The target is a DUF7768 domain-containing protein from Bacillota: MGLKKVYIVHPLRGDIHNNEQKIARVCRDIADNRPDILPLSPVLAFDFFDPDTEPVEAMQYCLELLACTDEVWVYNQWWKSEGCQAEICFAGCRGIPIRFMGPGMGSGE

The starting binder is a nanobody, numbered sequentially along its chain: EVQLVESGGRLVRTGGSLRLSCAASGFTSGIELTGWFRQAPGKEREVVAAISSSDGRAWHADFVKGRFTISRDNAKNTVYLQMNSLKPEDTAVYYCAALARTSDNLWYFYWGQGTQVTVSS

Every structure and outcome here comes from a model's prediction, not from an experiment.

The first mutant carries L106T in the binder's CDR3, where leucine rests against target R99. Set against the starting design, which serves as the reference, its predicted binding is inferior. The model cannot place the mutant reliably, so there are no new contacts to read. Threonine is shorter and more polar than leucine, and probably covers the hydrocarbon stem of the arginine less well. Leucine stays.

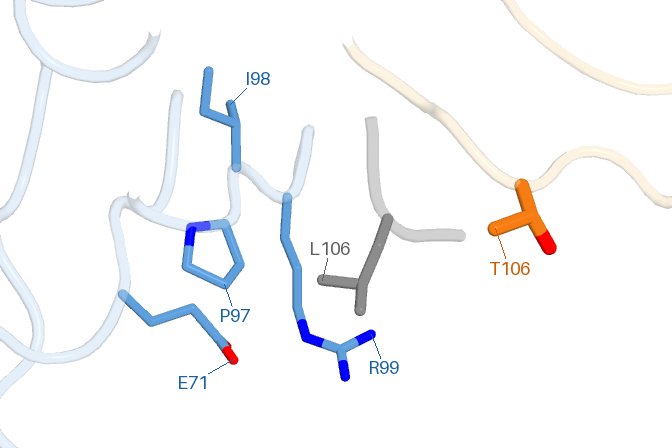
L106T is overlaid on the earlier pose near target P97 and R99, with the old side chain gray, the new one orange and target residues blue. Dashes in these pictures mark polar contacts in a single prediction; the discussion ignores those that don't recur across predictions.

The next mutant combines R57S in CDR2 with N105G in CDR3. Binder R57 lies against target K80 and hydrogen-bonds to its backbone, while its own backbone bonds to target Q85. Binder N105 only grazes target R99 and F100. Predicted affinity declines from the reference, and no dependable pose emerges. Losing the arginine's contacts could matter, as could loosening CDR3 with glycine, but the two effects cannot be separated. The pair is dropped.

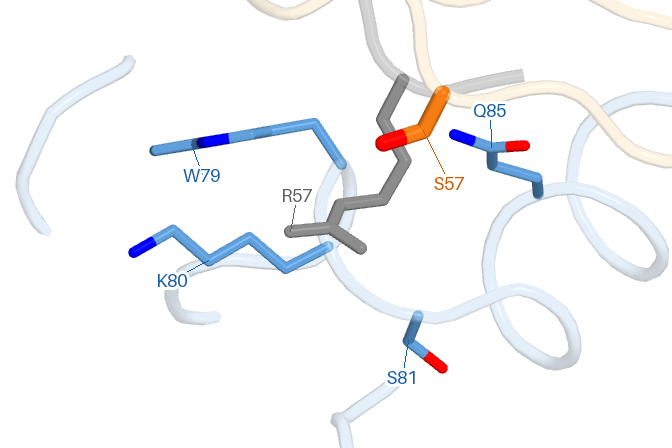
R57S is shown beside target W79, K80 and Q85.

S52D replaces a CDR2 serine that lightly brushes target W79 and Q85. When it is applied, binding is expected to weaken greatly. The binder's placement becomes uncertain. A plausible reason is that aspartate brings a negative charge beside neutral side chains, where it would shed water without gaining a countercharge. Serine is retained.

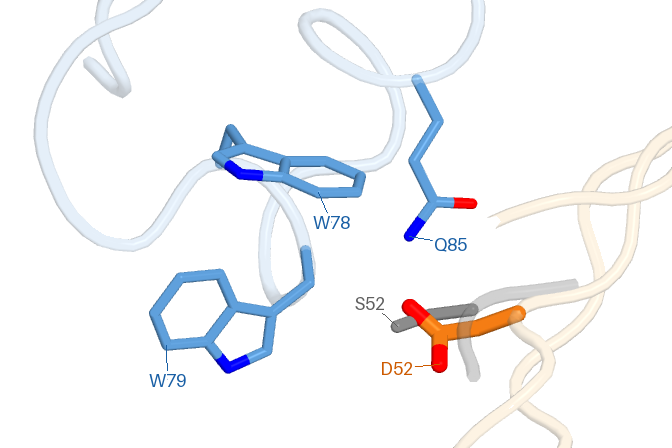
S52D is shown with target W78, W79 and Q85.

W107I changes a CDR3 residue that leans on target F100 and shares a backbone hydrogen bond with target I98. Compared with the reference, this mutant is predicted to bind less well, and it is set aside. No trustworthy complex is obtained. Isoleucine lacks the flat ring that suits a neighbouring phenylalanine, and its branching close to the main chain may also disturb the backbone pairing.

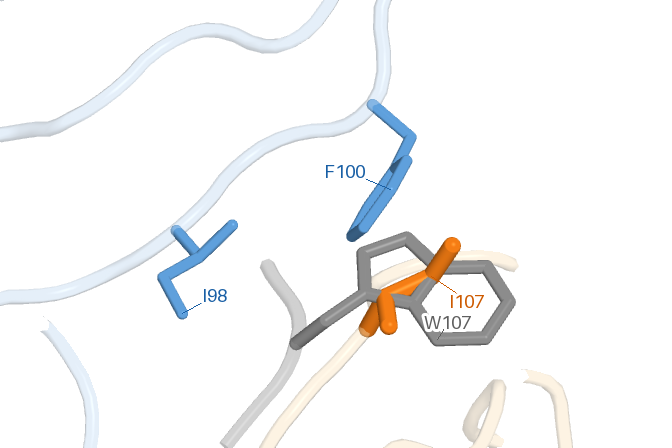
W107I is shown next to target I98 and F100.

In CDR2, W59L replaces a tryptophan lying on E82 and A86 of a target helix. Computed affinity improves, and this mutant becomes the reference. The leucine keeps target A86 and touches Q85 instead of E82. Elsewhere, binder E32 gains target F100, while binder L33 loses target I88. A smaller hydrophobic side chain may settle against this helix more easily than the broad indole does.

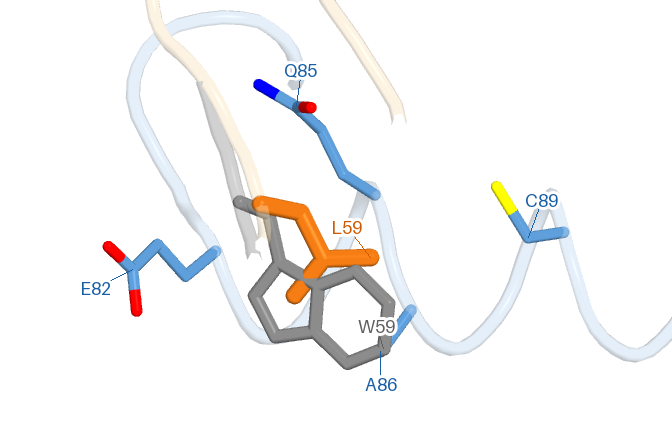
W59L is shown against target E82, Q85, A86 and C89.

W107F and F109I together alter two CDR3 aromatics. Binder W107 touches target I98 and F100 and pairs with the I98 backbone, while binder F109 sits on target I88, C89 and G92. With both applied, the predicted interaction weakens sharply, so neither is kept. The model finds no convincing arrangement. Target G92 has no side chain and probably leaves a hollow that a phenyl ring covers well, although either substitution could be responsible.

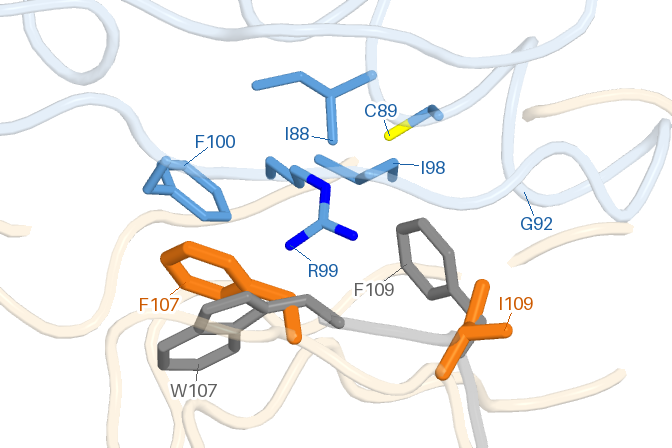
W107F and F109I are overlaid on the earlier pose among target I88, C89, G92, I98 and F100.

S52K puts lysine in place of the binder serine that skims target W78, W79 and Q85. Against the reference, its modelled binding is inferior, and serine stays. The lysine does lie along both target tryptophans, and binder R57 gains a hydrogen bond to the backbone of target W79. Added contact need not be favourable: crowding, or partial burial of a charge, may cost more than the packing returns.

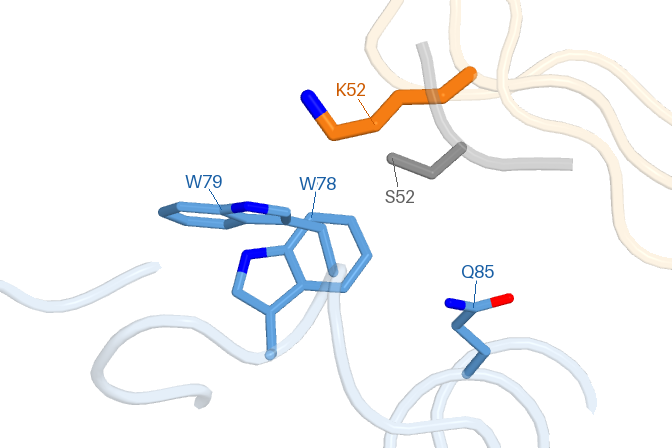
S52K is shown beside target W78, W79 and Q85.

Another mutant carries L33A, L59W, A100M and S103P. Binder L33, in CDR1, touches target Q85, and binder L59 touches target Q85 and A86. The two CDR3 residues make no lasting contact. Predicted affinity falls below the reference, and the set is discarded. The binder adopts a different pose, with its A33 on target C93 and its W59 on target G92 and I98, while its M100 and P103 remain unengaged. Shrinking one helix contact while enlarging another may spoil the original fit.

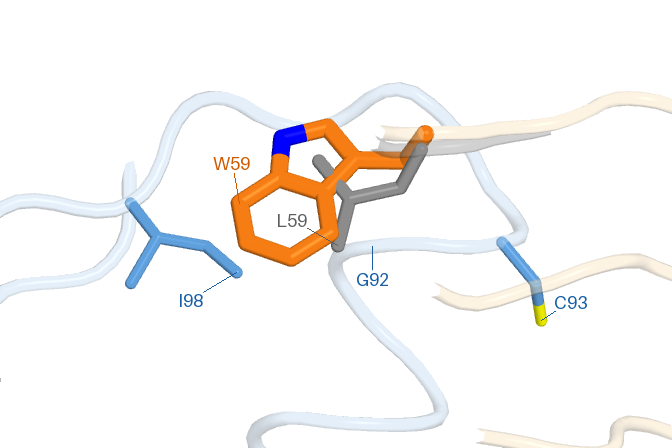
L59W is shown near target G92, C93 and I98, with the old binder overlaid on the new pose.

L59K, L99I, W107F and F109W also arrive together. Binder L59 meets target Q85 and A86, and binder F109 meets target I88, C89 and G92. Binder L99 and W107 share target F100, with W107 also holding target I98. Once these substitutions are made, binding is expected to weaken severely, and the reference stands. No reliable pose is found. Adding a charge while reshaping three hydrophobic contacts probably disrupts the fit, but no single substitution can be blamed.

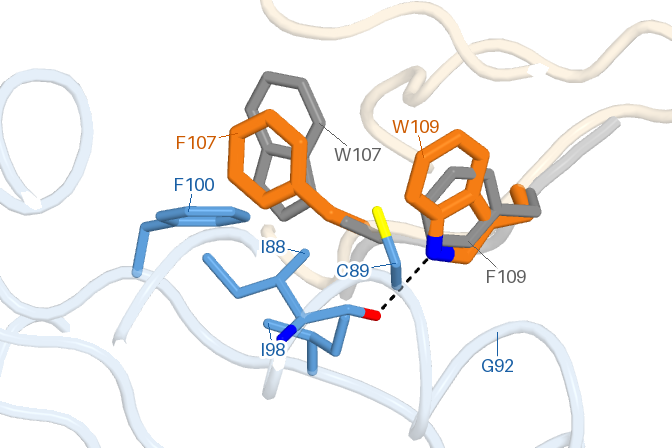
F109W and W107F are shown with target I88, C89, G92, I98 and F100.

A50M lengthens a CDR2 side chain that only just reaches target Q85 and C89. Set against the reference, the mutant's predicted binding is far inferior. Methionine finds no stable contact, and binder E32, R57 and L59 lose their packing on target F100, K80 and A86, respectively. Such scattered losses suggest that there is little room here and that the larger residue pushes the surfaces apart. Alanine remains.

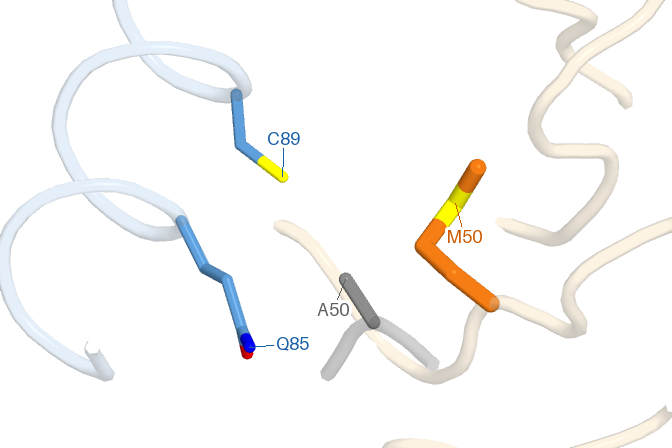
A50M is shown facing target Q85 and C89.

L106D places aspartate where the binder's leucine now lies across target P97 and R99. The affinity prediction is a steep decline, so leucine is kept. The complex no longer settles into a credible arrangement. One might expect a salt bridge with the arginine, but the result suggests that this site rewards nonpolar cover of the proline ring and the arginine stem.

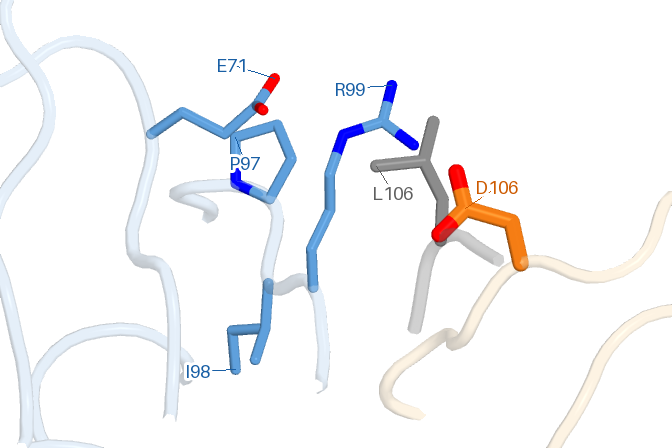
L106D is overlaid on the earlier pose near target E71, P97 and R99.

L106T is now tried on the reference carrying W59L, replacing that same leucine over target P97 and R99. With it applied, the modelled hold on the target weakens, and it is not adopted. This time there is a pose to inspect, in which threonine keeps target P97 but loses R99. That supports the idea that leucine's reach matters along with its hydrophobicity.

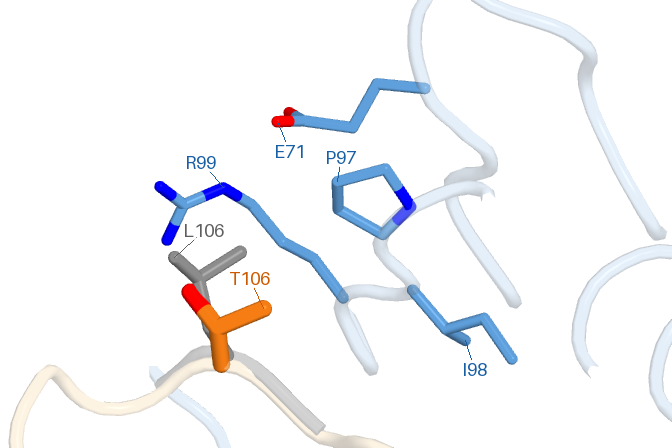
L106T is shown with target E71, P97, I98 and R99.

R57S, on its own, removes the binder arginine that lies against target K80 and bonds to its backbone. The mutant's predicted binding is superior, and it becomes the reference. The serine's backbone hydrogen-bonds to target Q85. Binder W107 gains target V74 and W78, and binder F109 gains target I98, while binder E32 and L99 release target F100 and binder Y108 releases target P97. The short side chain seems to let the whole binder reseat. The earlier loss with R57S may therefore reflect N105G or the tryptophan then at binder position 59.

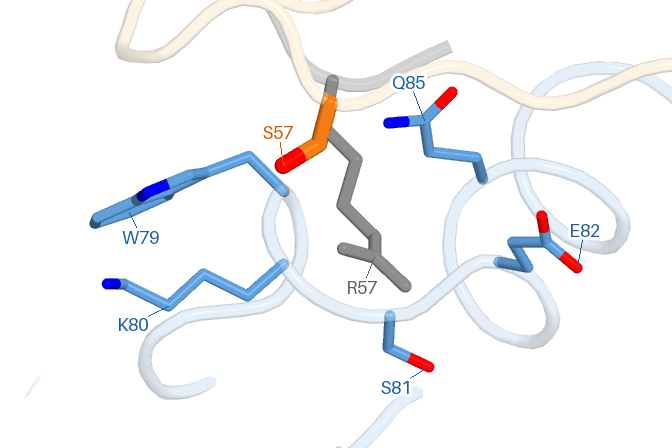
R57S is shown near target K80, E82 and Q85.

The next mutant combines S54R, L59Y, W107Y and Y108R. Binder S54 touches target W79, and binder L59 touches target Q85 and A86. Binder W107 contacts target V74, W78, I98 and F100, while its neighbour Y108 has no steady partner. Predicted affinity improves over the reference, and all four are carried forward.

Binder R54 keeps target W79, reaches target M105 and bonds to the backbone of target G104. Binder Y59 adds target E82. Binder Y107 retains target F100 and the backbone bond to I98, and binder R108 stays free. Elsewhere, binder D55 forms a salt bridge with target K80, and binder L99 regains target F100. The wider CDR2 footprint is a plausible source of the gain, though no substitution is isolated.

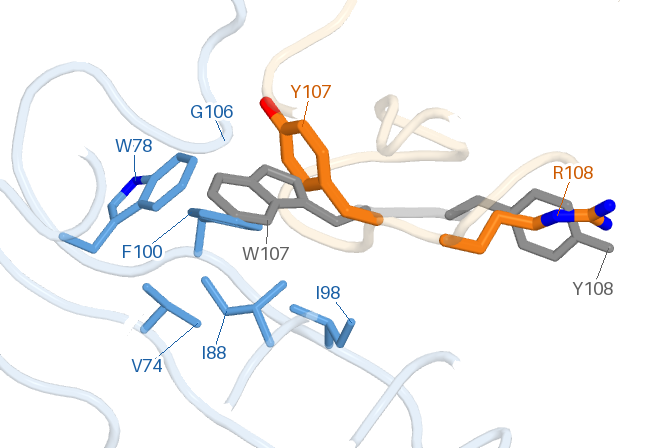
W107Y and Y108R are shown with target V74, W78, I98 and F100.

E32Q and Y107H alter the CDR1 glutamate on target W78 and the CDR3 tyrosine that touches target F100 and pairs with target I98. When they are applied, predicted binding persists essentially unchanged, and the reference stays. Binder Q32 touches target W78 and F100, and histidine preserves the tyrosine's contacts. Unless two effects cancel, binder position 32 needs no charge and position 107 accepts a smaller ring.

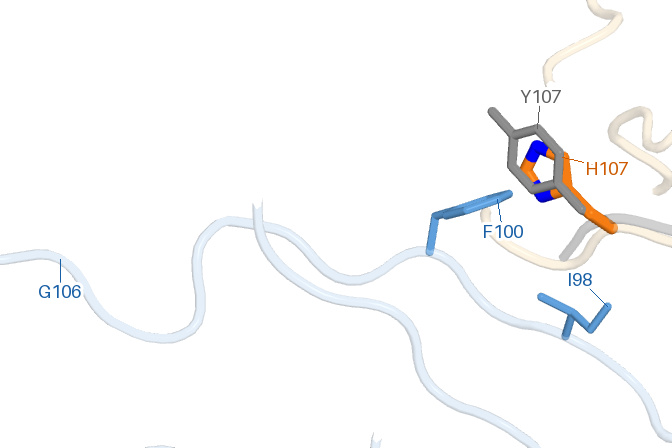
Y107H is shown beside target I98, F100 and G106.

S52T adds a methyl group to the binder serine at the fringe of target W79 and Q85. Set against the reference, its computed binding is about the same, so it is not taken up. Threonine makes fuller contact with target W78, W79 and Q85, and binder L33 gains target C89. Taken with aspartate and lysine, this suggests a site that tolerates small, neutral residues without rewarding extra contact.

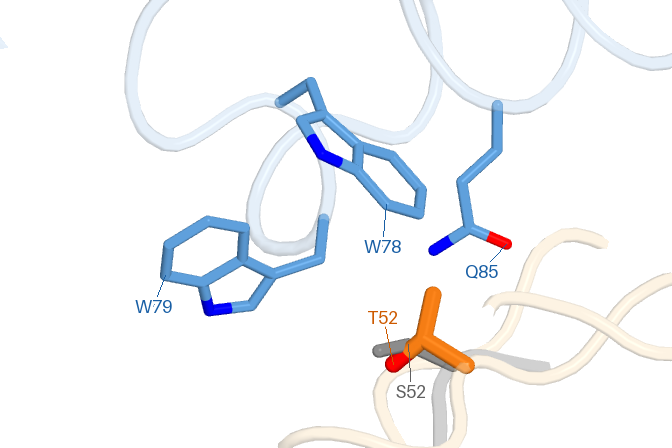
S52T is shown among target W78, W79 and Q85.

A58T is paired with N105G. Binder A58, in CDR2, scarcely meets target E82 and Q85, whereas binder N105 lies against target R99 and hydrogen-bonds to both R99 and the backbone of target F100. Predicted affinity improves, making this mutant the reference. Threonine remains marginal, and glycine holds no steady contact. Binder E32, D55 and L99 gain target F100, W79 and I98, respectively, while binder F109 loses I98. The contacts do not readily explain a gain that gives up hydrogen bonds. Glycine may relax the loop in this background, but threonine could contribute too.

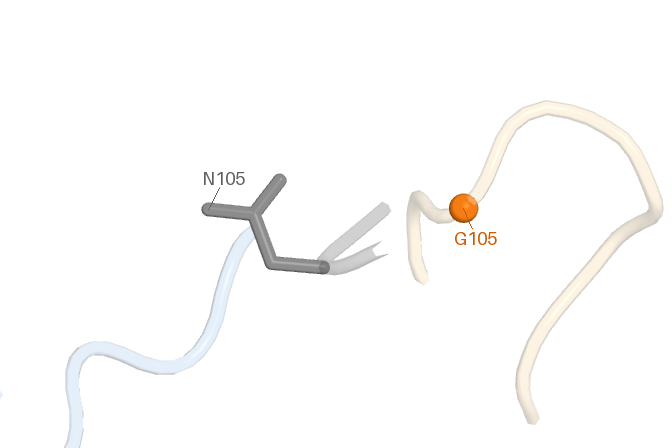
N105G is shown with the old binder overlaid on the new pose and no target residue close enough to draw.

Y59W and Y107W replace two binder tyrosines, the first on target E82, Q85 and A86 and the second on target I98 and F100. With both applied, binding is expected to weaken greatly, and the tyrosines stay. The tryptophans touch the same residues and keep the backbone bond to target I98, so the contacts offer no explanation. Excess bulk at binder position 59 would agree with the earlier gain from W59L, but position 107 cannot be ruled out.

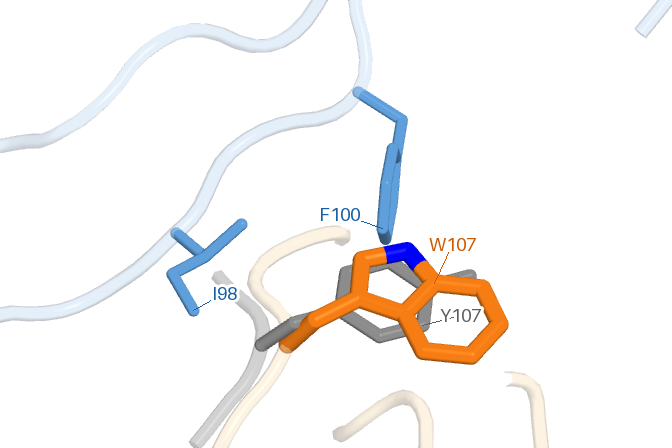
Y107W is shown against target I98 and F100.

The best design overall carries S54R, R57S, A58T, W59Y, N105G, W107Y and Y108R relative to the start. It is predicted to bind far better than the starting nanobody, and its interface is modelled with confidence.

Its sequence is: EVQLVESGGRLVRTGGSLRLSCAASGFTSGIELTGWFRQAPGKEREVVAAISSRDGSTYHADFVKGRFTISRDNAKNTVYLQMNSLKPEDTAVYYCAALARTSDGLYRFYWGQGTQVTVSS

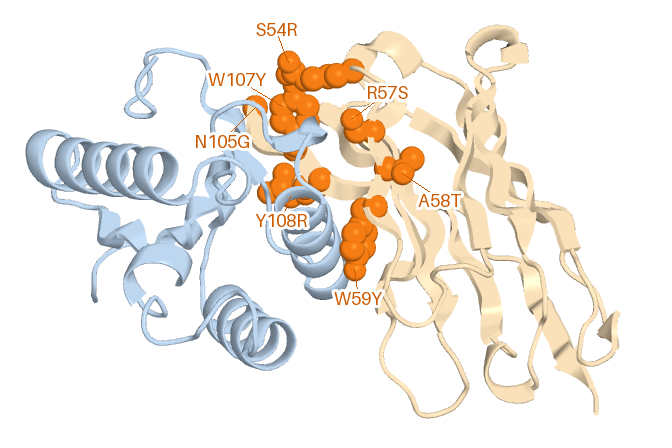
The final complex is shown with the target pale blue, the binder pale orange and the side chains that differ from the start as orange spheres.

For this target, the predictions favour a binder that covers both the helix from E82 to C93 and the stretch from P97 to F100 with hydrophobic side chains. Binder F109 sits over target I88, C89 and G92, supported on the helix by binder L33 and the framework residues F37 and V47. Binder position 107 pairs with the backbone of target I98 and appears to want a ring against F100, with tyrosine in the best design. Binder L99 shares that patch, and position 106 prefers leucine across target P97 and R99.

Around CDR2, the predictions favour small, neutral residues at binder positions 50, 52 and 57, and leucine or tyrosine at 59. Binder E32 and R54 cover target W78 and W79, while binder D55 and K65 form salt bridges with target K80 and E82, although none of these is tested alone. The predictions argue against bulk at binder position 50, either charge at 52, tryptophan at 59, short polar residues at 106, isoleucine at 107, and replacing the aromatics at 107 and 109 together.